# Substitutions in a minibinder against Nudix hydrolase 1

The target was bacterial Nudix hydrolase 1.

Target sequence: MENTVLISKRPKVGIGVLVVRDGQLLLGERIYAHGSGTWCPPGGHLEFGESPSECAARELEEETGLIATDIVSGPWTNDFFEVEEKHYVTLFMFVRDFRGTPKVTEPEKCSSWRWFDFDDLPHPLFLSLSHLLETSPLESLTSNYLL

Starting minibinder sequence: SILTSENLTPEQREELKFEAKEIKHIIEVLKDWGKQPGASPEQKAEMQKIVKQYEDSLAAVEKLLQ

Backbone model:
Amino acid sequence: MENTVLISKRPKVGIGVLVVRDGQLLLGERIYAHGSGTWCPPGGHLEFGESPSECAARELEEETGLIATDIVSGPWTNDFFEVEEKHYVTLFMFVRDFRGTPKVTEPEKCSSWRWFDFDDLPHPLFLSLSHLLETSPLESLTSNYLL
Amino acid sequence: SILTSENLTPEQREELKFEAKEIKHIIEVLKDWGKQPGASPEQKAEMQKIVKQYEDSLAAVEKLLQ
């Protein structure tokens, strides 16, 4: 236990997948783990040997069935979940093009997927996304990273 | 508790070898993200601190494995 305390006190790295289409963002109702009860983008932990793009594509397919065909690196956030005492760096990836329609593939983790206009996002948002949007509106982020 | 290279089991040694590989991978990813155009000096400094945490962890693991 104590043997890896210093080694394991670094933040974890997560990937957040911002799927965008026609001025809308894909969000799901998260019902498990930290952030239960919030609207959350697809995402998960970066696995050994994966690039962030590979992780984004994998998590998107696993959680929604969507097949990403255009993935672009985006912003990042540094988040401390005080109640859970978890520390994450979230790397956001934009998905501009994809095939399929979103479906709930893991109903024990997510109850629905919905498209929301950039200017009418639901509440509450998952902390990392809320934190990201406190500094820049989604319209600005898409203009900066997708052009 | 404190690990030394002298008190590692073979299983602990293999776990540390894998962890070192994971840490190296994450360092490369984080450094790439910290180089994004448009990052403010404050954002760059924040990422450098995170990378430093990973580098310190890597150094500790590598010292145990030597």
């Amino acid at each position: 236990m104590e043997n890896t305390v210093l080694i394991s006190k670094r933040p974890k790295v997560g990937i957040g997948v911002l799927v965008v289409r026609d001025g809308q963002l894909l969000l799901g109702e998260r019902i498990y783990a930290h952030g239960s009860g919030t609207w959350c983008p697809p995402g998960g932990h970066l696995e050994f040997g994966e690039s962030p793009s590979e992780c984004a594509a994998r998590e998107l397919e696993e959680e929604t069935g969507l097949i990403a065909t255009d993935i672009v690196s985006g912003p990042w956030t540094n988040d401390f979940f005080e109640v859970e005492e978890k520390h994450y760096v979230t790397l956001f990836m934009f998905v501009r093009d994809f095939r399929g329609t979103p479906k709930v593939t893991e109903p024990e983790k997510c109850s629905s997927w919905r498209w929301f206009d950039f200017d009418d996002l639901p509440h509450p948002l998952f902390l990392s996304l809320s934190h990201l949007l406190e500094t820049s509106p989604l319209e600005s982020l898409t203009s900066n990273y997708l052009l | 508790s404190i690990l030394t290279s002298e008190n590692l089991t073979p299983e602990q040694r293999e776990e540390l070898k894998f962890e070192a590989k994971e840490i190296k991978h994450i360092i490369e990813v984080l450094k790439d993200w910290g180089k994004q155009p448009g990052a403010s000096p404050e954002q760059k400094a924040e990422m450098q601190k995170i990378v430093k945490q990973y580098e310190d962890s890597l150094a500790a693991v590598e010292k145990l494995l030597q």

All structures and binding effects described here were computational predictions, with no experimental measurement behind them.

## 1. E19I, E22L, Y54M, V61F

These binder substitutions were expected to reduce affinity sharply relative to the starting design, which remained the baseline. I19 lost the salt bridge to target R10. M54 still packed on target P11 but lacked the tyrosine's contact with R10 and hydrogen bond to the P11 backbone. L22 and F61 kept their target partners, F48 and I7. Weaker anchoring around R10 and P11 may have contributed.

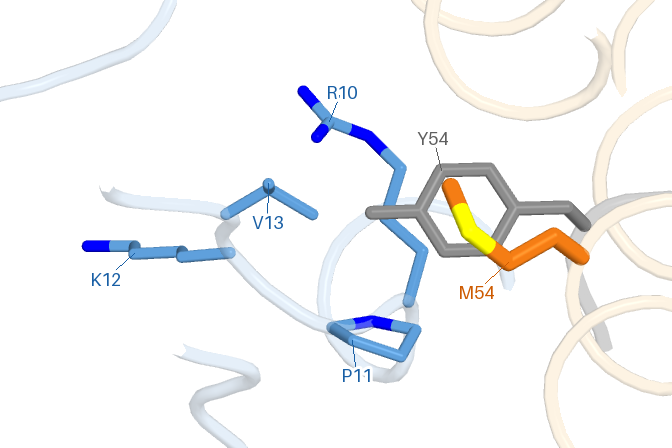
Y54M beside target R10, P11, K12 and V13, with the old side chain gray, the new one orange and target residues blue. Dashes in these pictures mark polar contacts in a single prediction; the text follows the consensus of the predictions, so the two can differ.

## 2. I2E, W33F, Q43S, Y54H

This variant was expected to enhance affinity and became the baseline. In the first helix, F33 gave up tryptophan's hydrogen bond to the target G74 backbone but packed against G74 and still met P52, S73, W76, L91 and M93. A smaller aromatic ring apparently suited this largely hydrophobic patch. In the second helix, S43 settled against target W76, while H54 kept its packing on R10 and P11 without tyrosine's hydrogen bond. E2 made no stable contact. No single substitution could be credited.

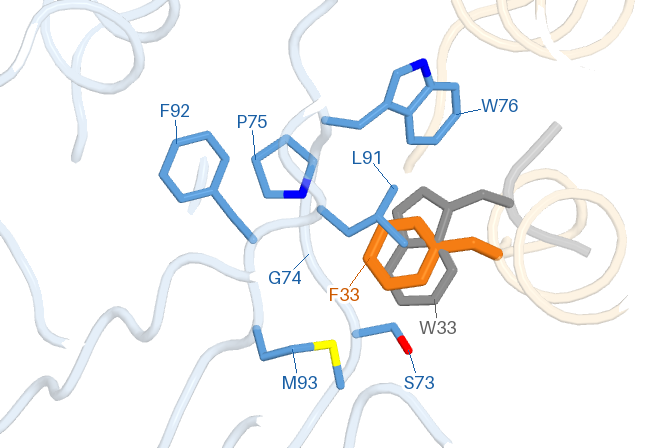
W33F among target S73, G74, P75, W76, L91, F92 and M93.

## 3. L3F, E19Q, A39Q, K44Y

Predicted affinity was essentially unchanged, and the baseline was kept. Q19 lost the salt bridge to target R10, suggesting that this charge pair was dispensable. In the loop between the helices, Q39 only grazed target W76, where alanine had packed. F3 and Y44 replaced marginal contacts with no lasting ones.

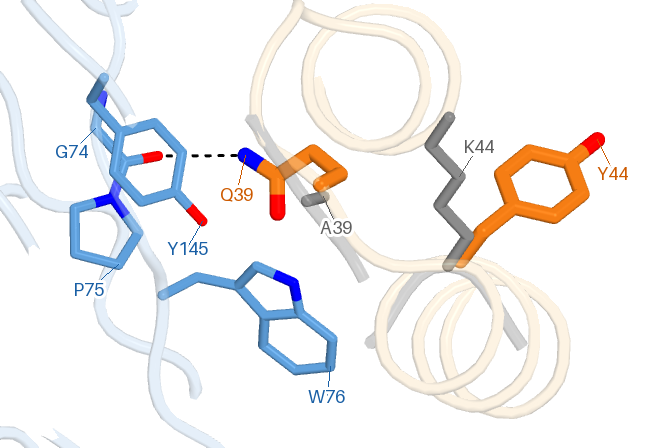
A39Q and K44Y with target G74, P75, W76 and Y145.

## 4. I50V

I50V alone was expected to leave affinity about the same and was not retained. Valine, one carbon shorter, stayed on the target strand at V89 but no longer reached N78. That extra reach seemed to matter little.

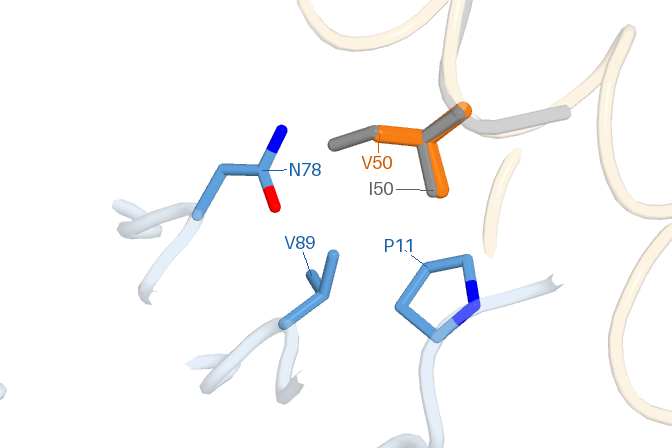
I50V with target P11, N78 and V89.

## 5. F33W, Q53M, H54Y, A60V

No appreciable change in affinity was predicted, so the baseline stood. The restored W33 hydrogen-bonded to the target backbone at G74 and P75, and Y54 did so at P11. M53 added target R10 and H87 to glutamine's contact with P11, while V60 remained peripheral. Binder H25, L30 and L64 lost contacts, which may have offset these gains.

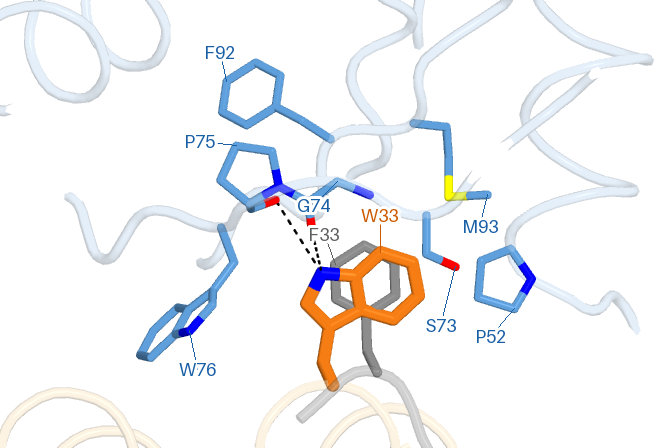
F33W with target P52, S73, G74, P75, W76, F92 and M93.

## 6. F18T, G34V, Q53L, S57V

The variant was expected to bind about as well as the baseline and was set aside. T18 lost phenylalanine's packing on target F48. V34 gained packing on target W76, V57 lay against L6, I7 and R10, and L53 stayed on P11. The added hydrophobic contacts may have balanced the loss, or none may have mattered much.

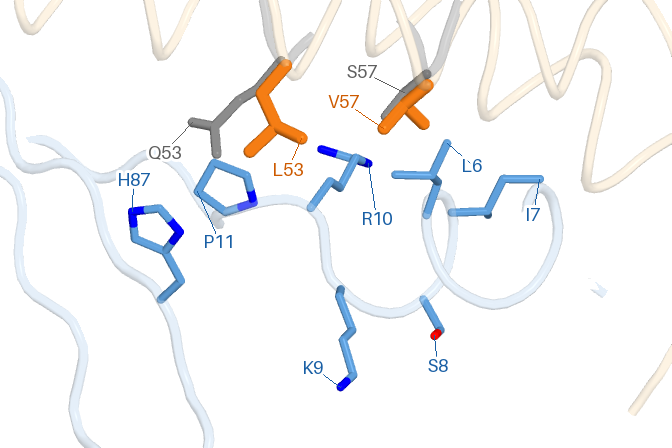
S57V and Q53L with target L6 through P11 and H87.

## 7. L3M, E22R, L30F, Q53N

These substitutions had little effect on predicted affinity and were not carried forward. F30 extended leucine's contact with target L91 to V13 and V89, and R22 packed on F48. However, the shorter N53 left target P11, and binder E46 lost its hydrogen bond to target N78. M3 remained marginal. The hydrophobic strands evidently had room for an aromatic ring at binder position 30.

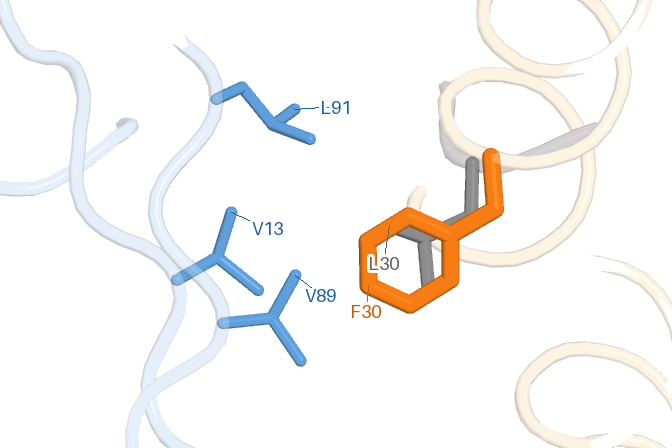
L30F with target V13, V89 and L91.

## 8. E2D, E19A, K44A, V61H

Affinity was expected to hold steady, and the baseline was unchanged. A19 could not pair with target R10, again suggesting that the salt bridge was optional. H61 lost valine's packing on target I7 and only brushed R10. Neither D2 nor A44 engaged the target consistently.

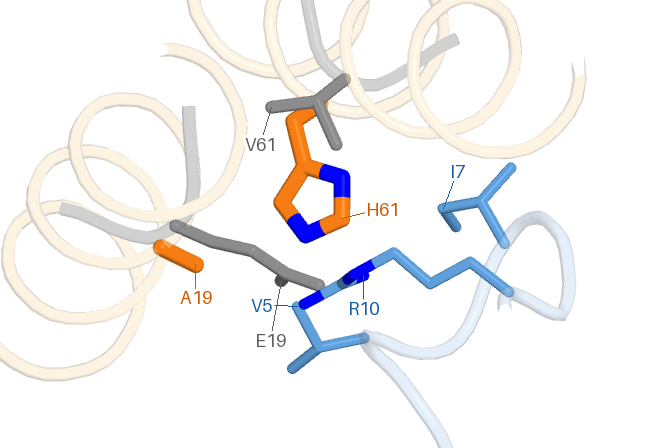
V61H and E19A with target V5, I7 and R10.

## 9. I23H, I26Y, Q36V, G38L

A large reduction in affinity was expected, and the variant was dropped. H23 shifted from target R10 to I7, and the bulkier Y26 reached L46 as well as V13. In the binder loop, V36 lost glutamine's hydrogen bond to the target G74 backbone and packed on Y145, while L38 met N144 and Y145. Binder E19 and Q53 lost their links to target R10 and P11, suggesting that the added bulk disturbed the fit.

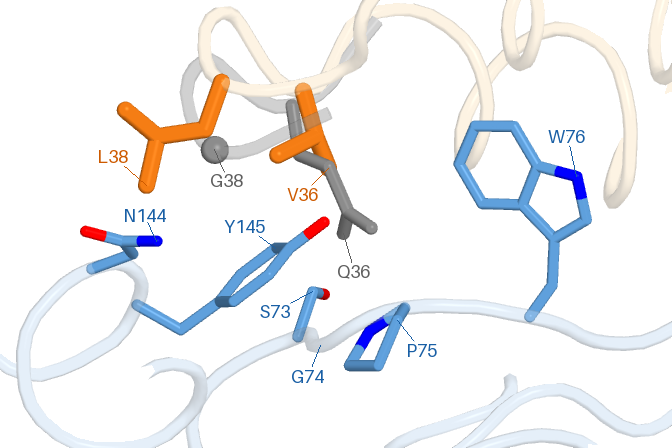
Q36V and G38L with target S73 through W76, N144 and Y145.

## 10. K21W, G38K, S43W, I50Q

This combination was expected to reduce affinity severely and was discarded. The binder could not be placed reliably, so its new contacts were unknown. In the baseline, K21 had rested on target F48, G38 near N144 and Y145, S43 on W76, and I50 on N78 and V89. Crowding by W43 or a polar Q50 against hydrophobic V89 were plausible but untested causes.

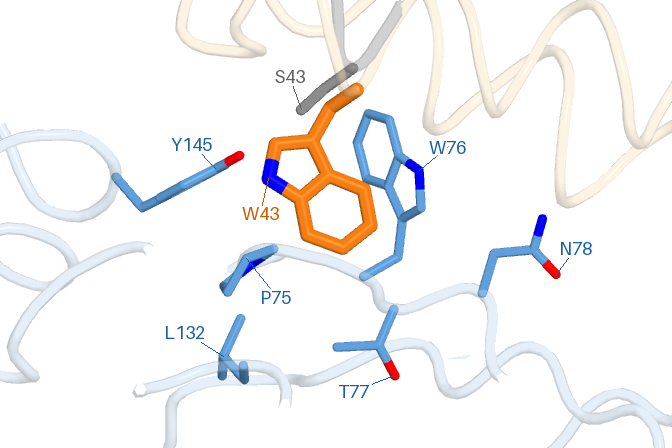
S43W, laid onto the baseline pose, with target P75 through N78, L132 and Y145.

## 11. L16V, M47I, D56E, S57E

Predicted affinity fell, and the baseline was retained. E57 replaced serine's faint contacts with a salt bridge to target R10 and hydrogen bonds to the K9 and R10 backbone, though Q53 lost its packing on target P11. I47 still met target W76, and positions 16 and 56 stayed off the interface. The contacts did not clearly explain the decline, although the branched isoleucine may have fitted W76 less well than flexible methionine.

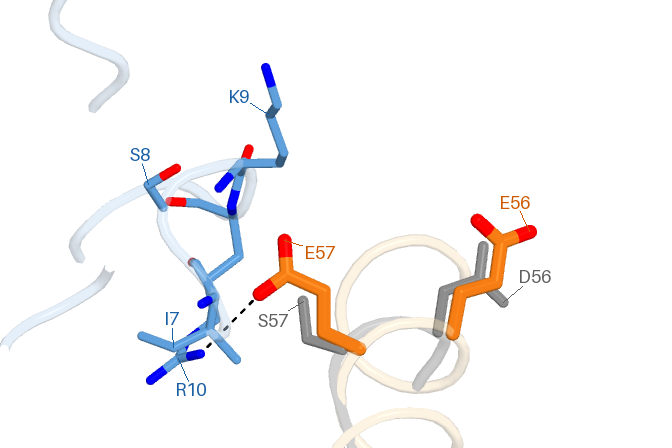
S57E and D56E with target I7, S8, K9 and R10.

## 12. I23V, A39P, E46A, Q53D

The variant was expected to reduce affinity and was not adopted. D53 left target P11 and barely reached K9. P39 lost contact with target W76, while A46 packed there but could not hydrogen-bond to N78. V23 stayed on target R10. Binder I26 and L30 also lost target V13 and L91, so a general thinning of hydrophobic packing may have been responsible.

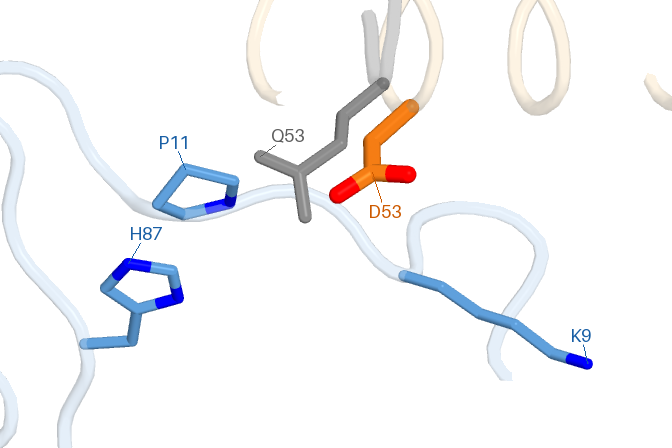
Q53D with target K9, P11 and H87.

## 13. M47V

On its own, M47V was expected to reduce affinity greatly, and methionine was kept. Valine still touched target W76, binder L30 lost target L91, and E22 gained F48, changes that hardly explained so large an effect. Together with the decline in the variant containing M47I, the result suggested that a long, flexible side chain covered the W76 ring better than a β-branched one, which is also less suited to a helix.

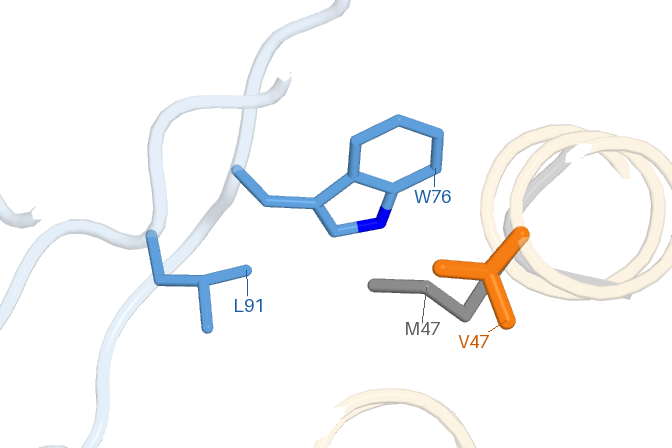
M47V with target W76 and L91.

## 14. Q53M

This single substitution was expected to enhance affinity, and it joined the baseline. Methionine kept glutamine's contact with target P11 and also reached H87, probably because its long nonpolar chain could lie against both rings. Binder T4, E22 and K63 gained contacts, while L64 lost target L6. Q53M had brought no net benefit in variant 5, where the accompanying substitutions may have masked it.

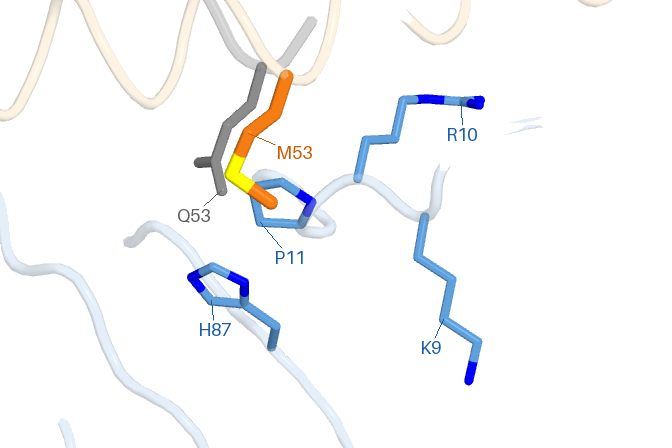
Q53M with target K9, R10, P11 and H87.

## 15. I23N, H25M, E46K, I50L

Affinity was expected to drop steeply, so none of these substitutions was kept. M25 packed on target L46, F48 and G49 but could not make histidine's hydrogen bonds to the G49 and E50 backbone. K46 stayed on target W76 and lost the hydrogen bond to N78. N23 and L50 retained their partners, though with different polarity or shape. Loss of the H25 bonds was one plausible cause, but it was not isolated.

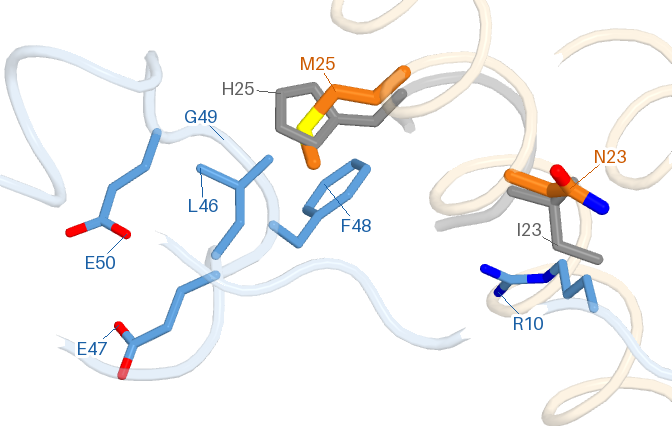
H25M and I23N with target R10 and L46 through E50.

## 16. E22D

E22D was predicted to be roughly neutral for affinity and was not retained. The shorter aspartate scarcely reached target F48, and binder H25 lost its bond to the target G49 backbone while keeping the one to E50. Packing from position 22 appeared to contribute little.

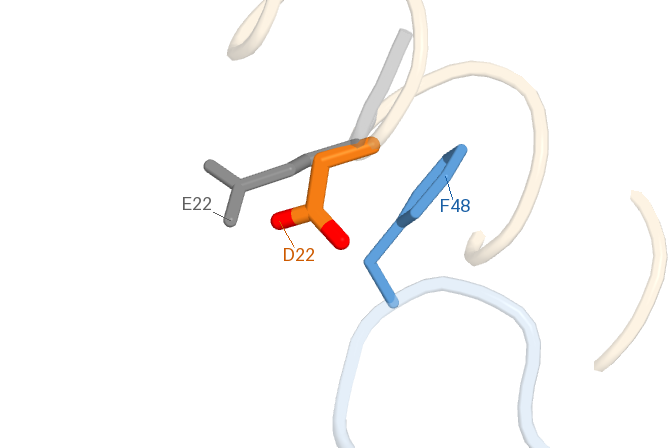
E22D with target F48.

## 17. Q36R

Expected affinity barely moved with Q36R, and the baseline stood. Arginine preserved the hydrogen bond to the target G74 backbone and added packing on Y145, while binder T4, K63 and L64 lost contacts near the target's N-terminus. Either long hydrogen-bond donor seemed adequate in this loop.

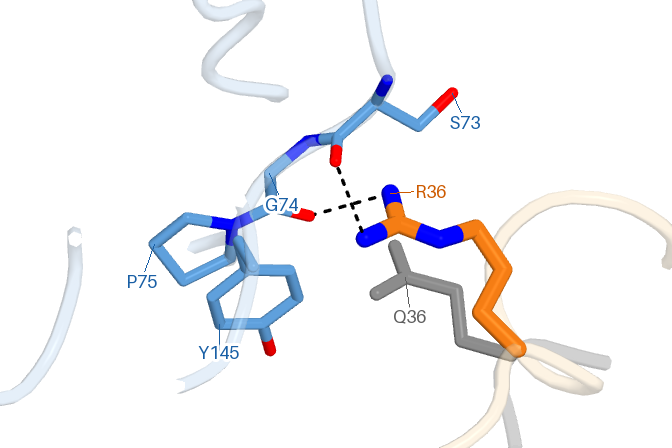
Q36R with target S73, G74, P75 and Y145.

## 18. I26T

Neither enhanced nor reduced affinity was expected from I26T, and isoleucine was kept. Threonine packed on target V13, which isoleucine had only skimmed in this baseline, and binder E46 gained packing on target N78. The site apparently tolerated a smaller, more polar branched residue.

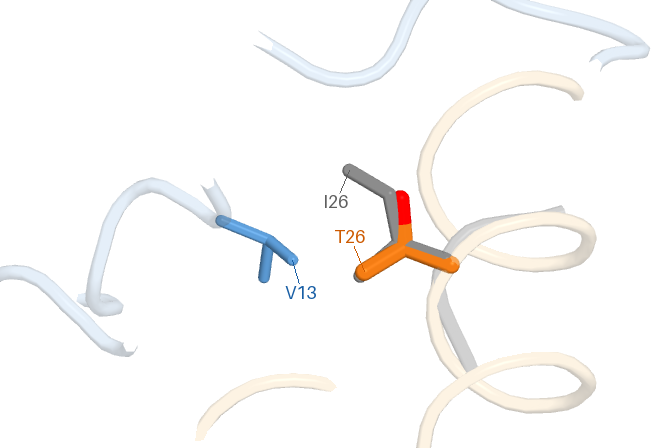
I26T with target V13.

## 19. E46G

Predicted affinity remained comparable with E46G, which was not adopted. Glycine lost the hydrogen bond to target N78 and most of the contact with W76. Binder S43 formed a hydrogen bond to target W76, and F33 and Q36 gained packing nearby, possibly compensating. The lost N78 bond was therefore unlikely by itself to explain variants 12 and 15.

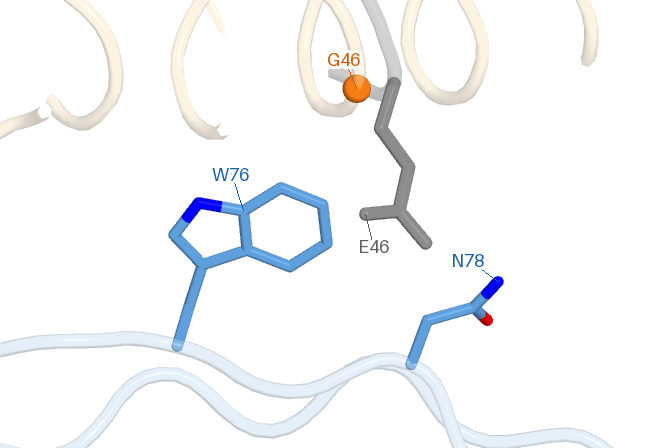
E46G with target W76 and N78.

## Final design and target preferences

The best design was variant 14, carrying I2E, W33F, Q43S, Q53M and Y54H. Its interface was modelled with confidence, and it was expected to bind more tightly than the starting design.

Final sequence: SELTSENLTPEQREELKFEAKEIKHIIEVLKDFGKQPGASPESKAEMQKIVKMHEDSLAAVEKLLQ

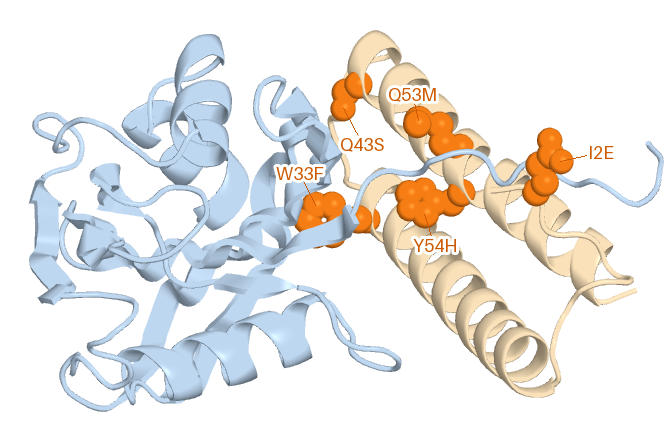
The final complex, with the target pale blue, the binder pale orange and side chains differing from the start shown as orange spheres.

The predictions favored hydrophobic coverage of the target's strands and adjoining loops. The clearest evidence supported methionine at binder position 47, against target W76, and at 53, spanning P11 and H87. Position 33 accommodated phenylalanine or tryptophan against target P52, W76, L91 and M93, and position 50 accepted isoleucine or valine against V89. Well-scoring designs also kept H25 bonded to the target backbone near E50, histidine or tyrosine at 54 against R10 and P11, isoleucine at 23 beside R10, and glutamine or arginine at 36 near G74, although these residues were not individually shown to be necessary.

The predictions argued most directly against valine at 47. Isoleucine there, aspartate at 53, and added bulk at 38 or 43 were suspect only as parts of combinations. Binder positions 19, 22 and 46 tolerated lost contacts, and extra salt bridges to target R10 did not ensure higher predicted affinity.